A binder at this site had to cover β-strands on which hydrophobic and aromatic side chains lay among acidic and polar ones, bordered by loops carrying both charges. The chemical problem was to bury the nonpolar surface without stranding the polar groups beside it. The target was a Balneolaceae protein containing a transferrin-binding protein B C-lobe/N-lobe β-barrel domain, and the binder was a nanobody. All structures and outcomes here were computed, and none was tested experimentally.

Target sequence, possibly a single domain: MPSSFFAQQSQEAQTLKGRIVAQVSQEDMKIIDVGDVSGHSVMLLRAKGLAFLENGEVAEVTATEIIDDINGNATYWGYEILTFEDGSTVANKFEGNSTTSRDGKFVDFEGTFTYTQGTGRFAGIEGSGTHEGRNYASSGAGFYVNFEGTFTLSSN

Starting nanobody: EVQLVESGGGLVQPGGSLRLSCAASGRTSIVSFYGWFRQAPGKGRELVASIRVANGETYYPDSVEGRFTISRDNAKRMVYLQMNSLRAEDTAVYYCAAMPGSAMGGGYLYWGQGTQVTVSS

Numbering runs sequentially along each chain rather than following an antibody scheme. All substitutions were in the binder, and each mutant was made from and compared with the running best, initially the starting nanobody.

## Mutant 1

S102→G in CDR3 was predicted to be tolerated, with no net gain. The serine had packed and hydrogen-bonded against target D69. Glycine bonded to the same aspartate through its backbone, suggesting that the hydroxyl was dispensable. The running best did not change.

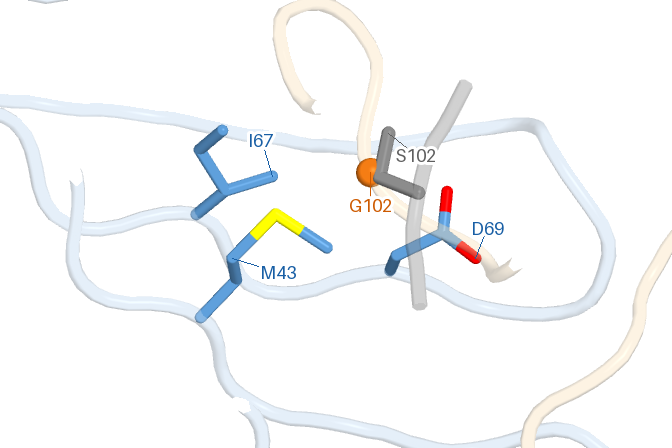
S102→G near target M43, I67 and D69, with the old side chain in gray, the new in orange and target residues in blue, as in all close-ups. Here and below, any dashes link polar atoms that lie close in one sampled model; the text goes by what most predictions agree on, which may be fewer bonds.

## Mutant 2

P100→L with G101→M in CDR3 was predicted to be severely damaging and was discarded. The proline had rested on target I31, and the glycine had grazed target I31, S41 and M43. No reliable pose emerged. The added bulk may have crowded the loop, but neither substitution could be blamed individually.

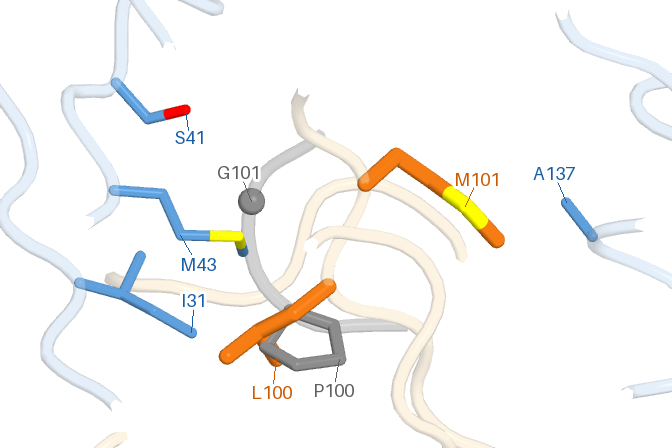
P100→L and G101→M laid onto the earlier pose, with target I31, S41, M43 and A137.

## Mutant 3

The CDR3 pair A103→Q and G105→V was expected to hurt binding. Both original residues had touched the target only lightly. Glutamine packed on target I67, while valine met target L45 and made a backbone hydrogen bond to target N135. However, binder S102 and M104 lost packing on target D69 and V107, respectively, so the larger residues may have displaced their neighbors. Neither was kept.

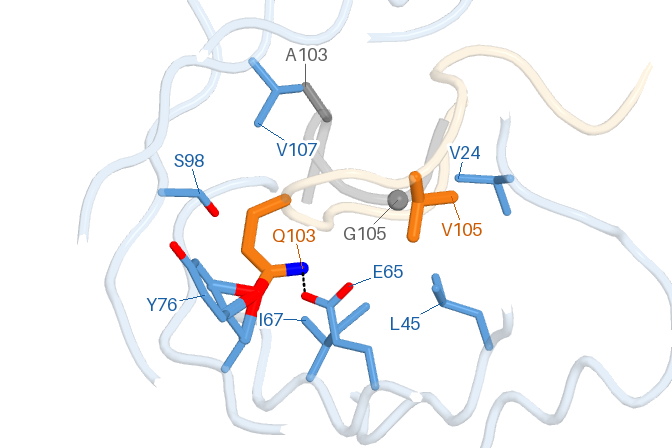
A103→Q and G105→V, with the old binder laid onto the new pose, near target L45, I67 and V107.

## Mutant 4

S29→G in CDR1 was predicted to leave binding about the same. Serine had only brushed target D33, and glycine brushed target D33 and G39. Little seemed to depend on this side chain, and the running best stood.

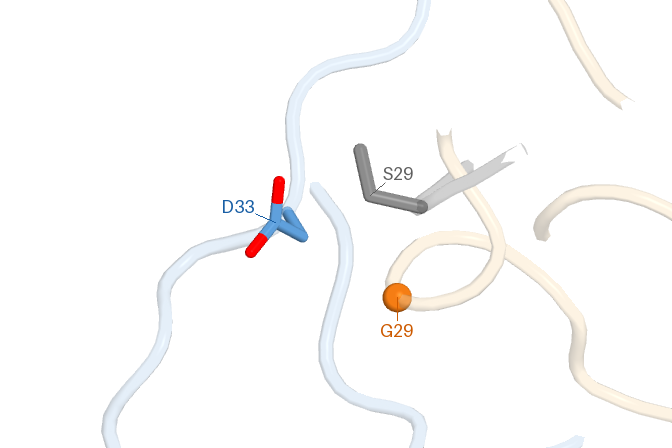
S29→G beside target D33.

## Mutant 5

Combining R52→N in CDR2 with Y108→A in CDR3 was predicted to weaken binding greatly. The arginine had hydrogen-bonded to the backbone of target N71, whereas the tyrosine had scarcely reached target A137. The mutant could not be placed with confidence and was dropped. Asparagine may have been too short to replace arginine, although removing the ring could also have unsettled CDR3.

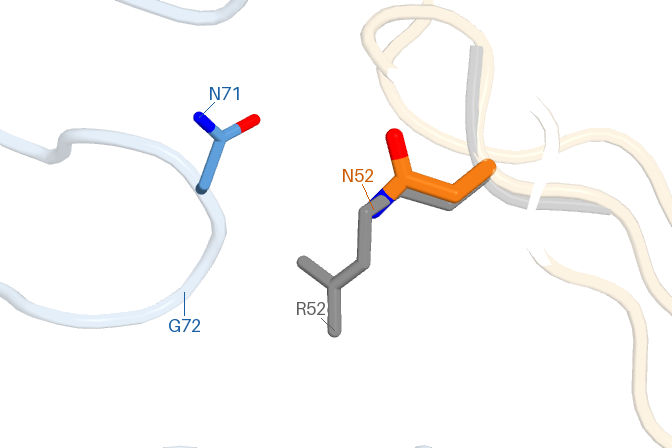
R52→N laid onto the earlier pose, with target N71 and G72.

## Mutant 6

M104→S in CDR3 was predicted to diminish binding and was not retained. Methionine had packed against target I67, Y76, S98 and V107, with a backbone hydrogen bond to target N135. Serine kept only glancing contacts, suggesting that this position needed a long side chain to reach the barrel surface.

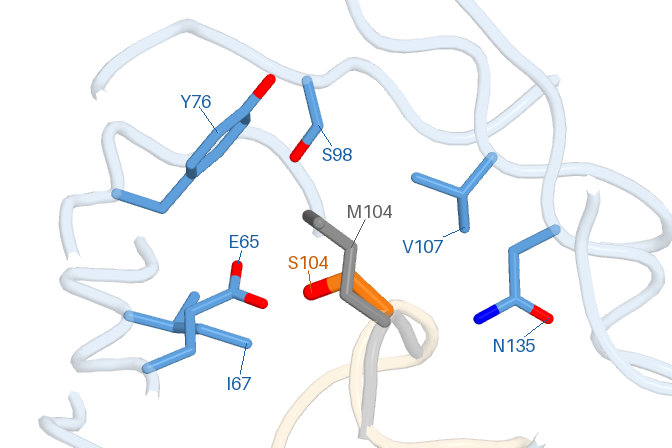
M104→S among target I67, Y76, S98, V107 and N135.

## Mutant 7

E57→Q and Y59→F in CDR2 were together expected to make little difference. Glutamine packed on target R102, which glutamate had hardly contacted, and phenylalanine lay on target D103 as tyrosine had. Neither the charge nor the hydroxyl appeared essential, and the running best was unchanged.

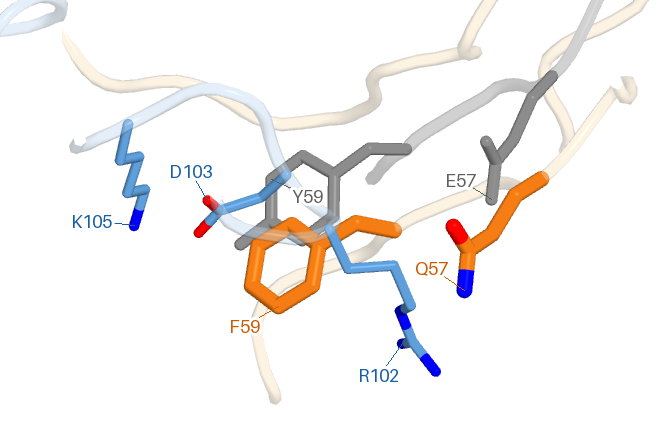
E57→Q and Y59→F near target R102, D103 and K105.

## Mutant 8

S102→Y with A103→G in CDR3 was predicted to be advantageous, and the pair entered the running best. Tyrosine gave up serine's bond to target D69, instead packing on target M43 and L45 and making a backbone hydrogen bond to target S98. Glycine, like alanine, made only light contacts. Binder M104 left target I67 and V107 and gained a backbone bond to target E65. The loop appeared to have reseated, perhaps helped by glycine's flexibility, though the two effects were not separated.

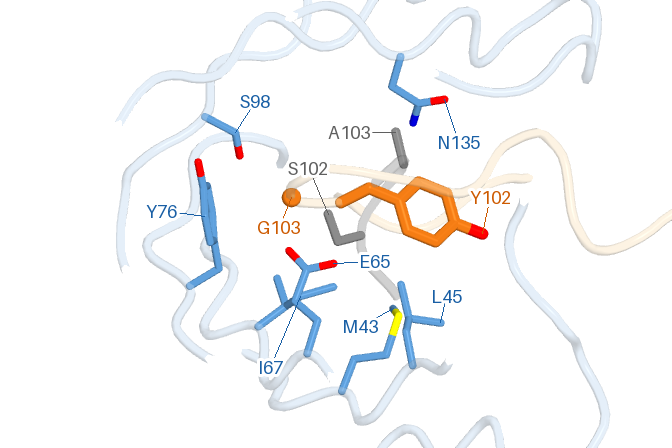
S102→Y and A103→G near target M43, L45, E65 and S98.

## Mutant 9

S32→N in CDR1 was predicted to strengthen binding and was carried forward. Serine had packed on target N71 and hydrogen-bonded to the backbone of target G72. Asparagine kept the packing but bonded to target D69 instead, and binder P100 regained contact with target I31. The longer amide plausibly supplied a donor to the carboxylate that position 102 had vacated.

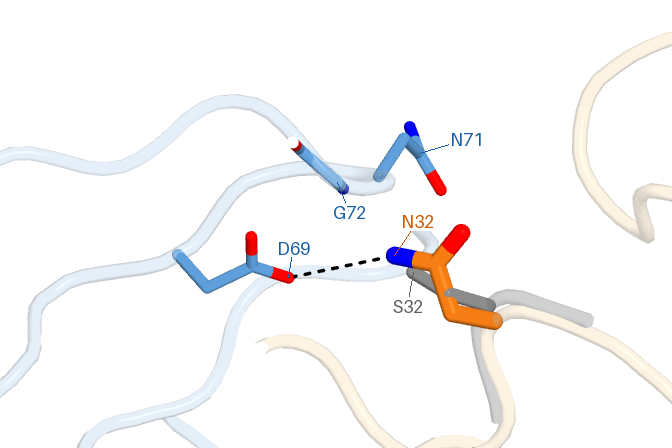
S32→N with target D69, N71 and G72.

## Mutant 10

The mutant carrying Y102→G and M104→R in CDR3 was predicted to bind better and became the running best. Glycine surrendered tyrosine's packing on target M43 and L45 but made a backbone hydrogen bond to target D69. Arginine preserved methionine's packing on target E65, Y76, F94, F109 and F143, adding a salt bridge to target E80 and a backbone bond to target N135. Its long stem and charged tip seemed suited to this aromatic, acidic pocket, although it was not tested alone.

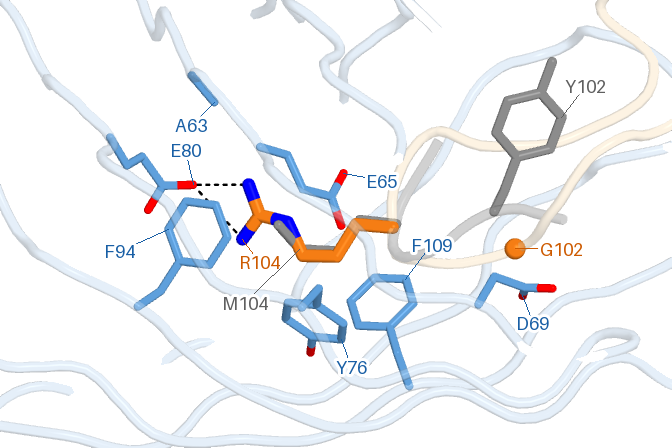
Y102→G and M104→R with target E65, D69, Y76, E80, F94 and F109.

## Mutant 11

For A54→Y in CDR2, no appreciable change in binding was predicted. Both residues packed on target N71, and the ring found no further partner. Alanine remained in the running best.

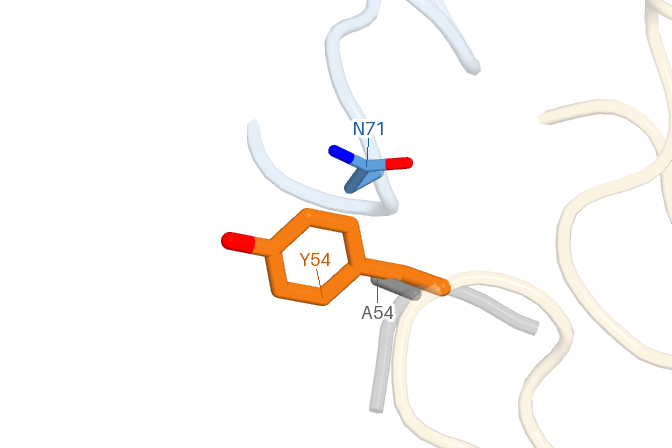
A54→Y beside target N71.

## Mutant 12

S50→K in CDR2 was expected to hurt binding badly and was rejected. Serine had hydrogen-bonded to the backbone of target D103. Lysine packed on that residue and bonded to the backbone of target R102 instead. CDR1 contacts also shifted, with binder R27 losing its salt bridge to target D33 and binder I30 leaving target S41. A long cation may have fitted poorly against a loop already bearing target R102 and K105.

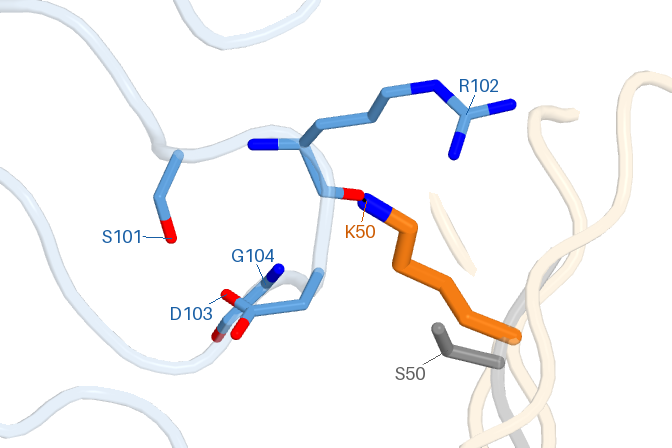
S50→K against target S101, R102, D103 and G104.

## Mutant 13

G106→N with L109→Q in CDR3 was predicted to be damaging. Asparagine kept glycine's backbone bond to target N135 and added packing on target M43. Glutamine hydrogen-bonded to target Q26 and packed on target M29, which leucine had only skimmed. Binder R27 and I30 lost contacts with target D33. The contacts did not clearly explain the decline, though placing amides near methionines may have been costly. Both substitutions were left behind.

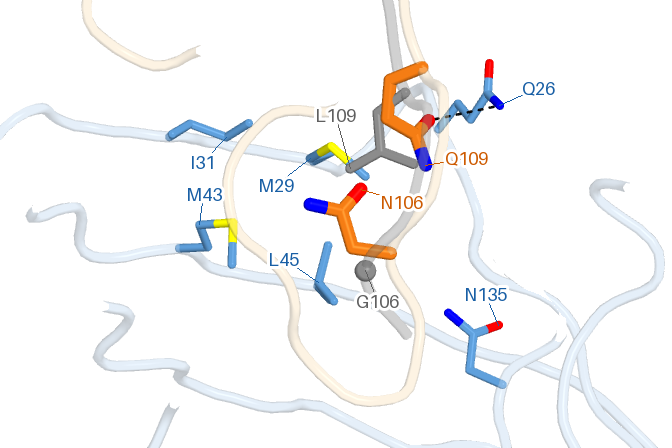
G106→N and L109→Q near target Q26, M29, M43 and N135.

## Mutant 14

S29→A in CDR1 and Y110→F in CDR3 were predicted to be tolerated, without displacing the running best. Alanine lost the hydrogen bond that serine had by then formed with target D33, and binder R27 lost its salt bridge there. Phenylalanine kept tyrosine's packing on target I31 and added target M29, possibly offsetting those losses.

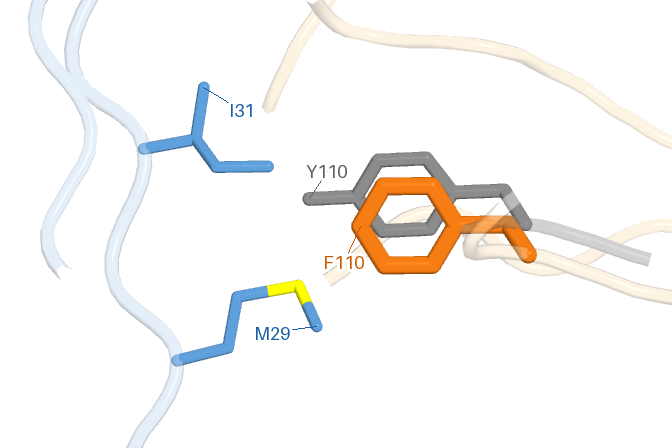
Y110→F with target M29 and I31.

## Mutant 15

P100→V with G107→L in CDR3 was predicted to boost binding, and both were kept. Valine packed on target I31 as proline had. Glycine had lain loosely near target N135 and A137, whereas leucine packed on target M29. Binder S29 and N32 gained hydrogen bonds to the backbones of target G39 and G72, respectively, while binder R27 again lost its salt bridge. The added nonpolar contact was a plausible, but not isolated, source of the gain.

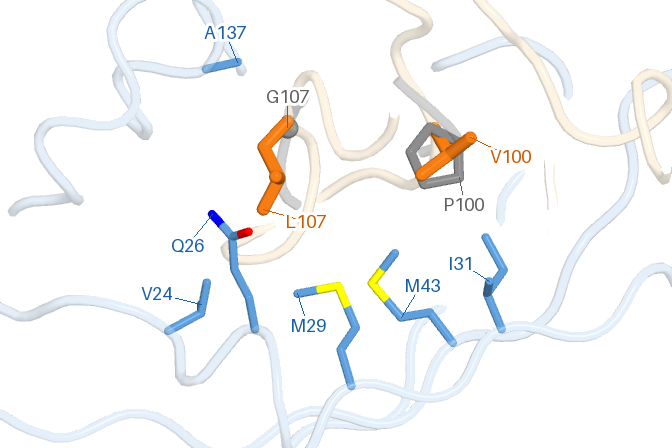
P100→V and G107→L near target V24, Q26, M29 and I31.

## The final design and the target's preferences

Mutant 15 was the overall best, with a confidently modelled interface, and was predicted to bind far better than the starting nanobody. It carried S32→N, P100→V, S102→G, A103→G, M104→R and G107→L.

Final nanobody: EVQLVESGGGLVQPGGSLRLSCAASGRTSIVNFYGWFRQAPGKGRELVASIRVANGETYYPDSVEGRFTISRDNAKRMVYLQMNSLRAEDTAVYYCAAMVGGGRGGLYLYWGQGTQVTVSS

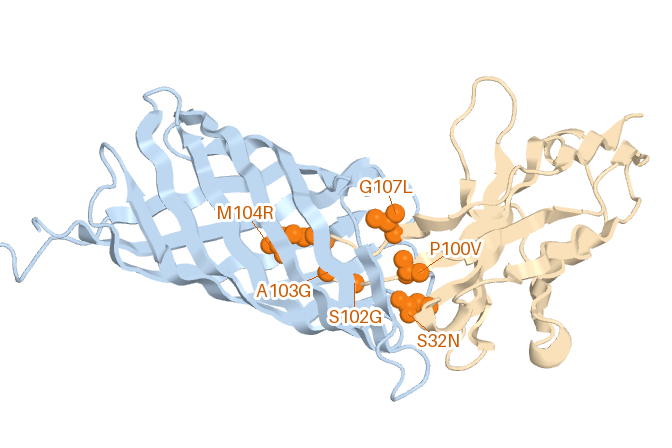
The final complex, with the target in pale blue, the binder in pale orange and side chains differing from the start as orange spheres.

The predictions favored a long side chain at binder position 104 with glycines around it. In the final model, arginine there packed on target F94, F109 and F143 and formed its salt bridge with target E65, while binder G103, R104 and G106 made backbone bonds to target N135. Aliphatic residues at binder positions 30, 100, 107 and 109 covered the patch around target M29 and I31. At the polar rim, the predictions favored an amide at binder position 32 for target D69, with binder S50 and R52 bonding to the backbone of the target loop spanning S101 to D103. Binder positions 29, 54, 57, 59 and 110 accepted the substitutions tried.

The predictions argued against serine at binder position 104 and lysine at 50. They also disfavored, as pairs, enlarging 100 and 101, enlarging 103 and 105, shortening 52 and 108, and placing amides at 106 and 109.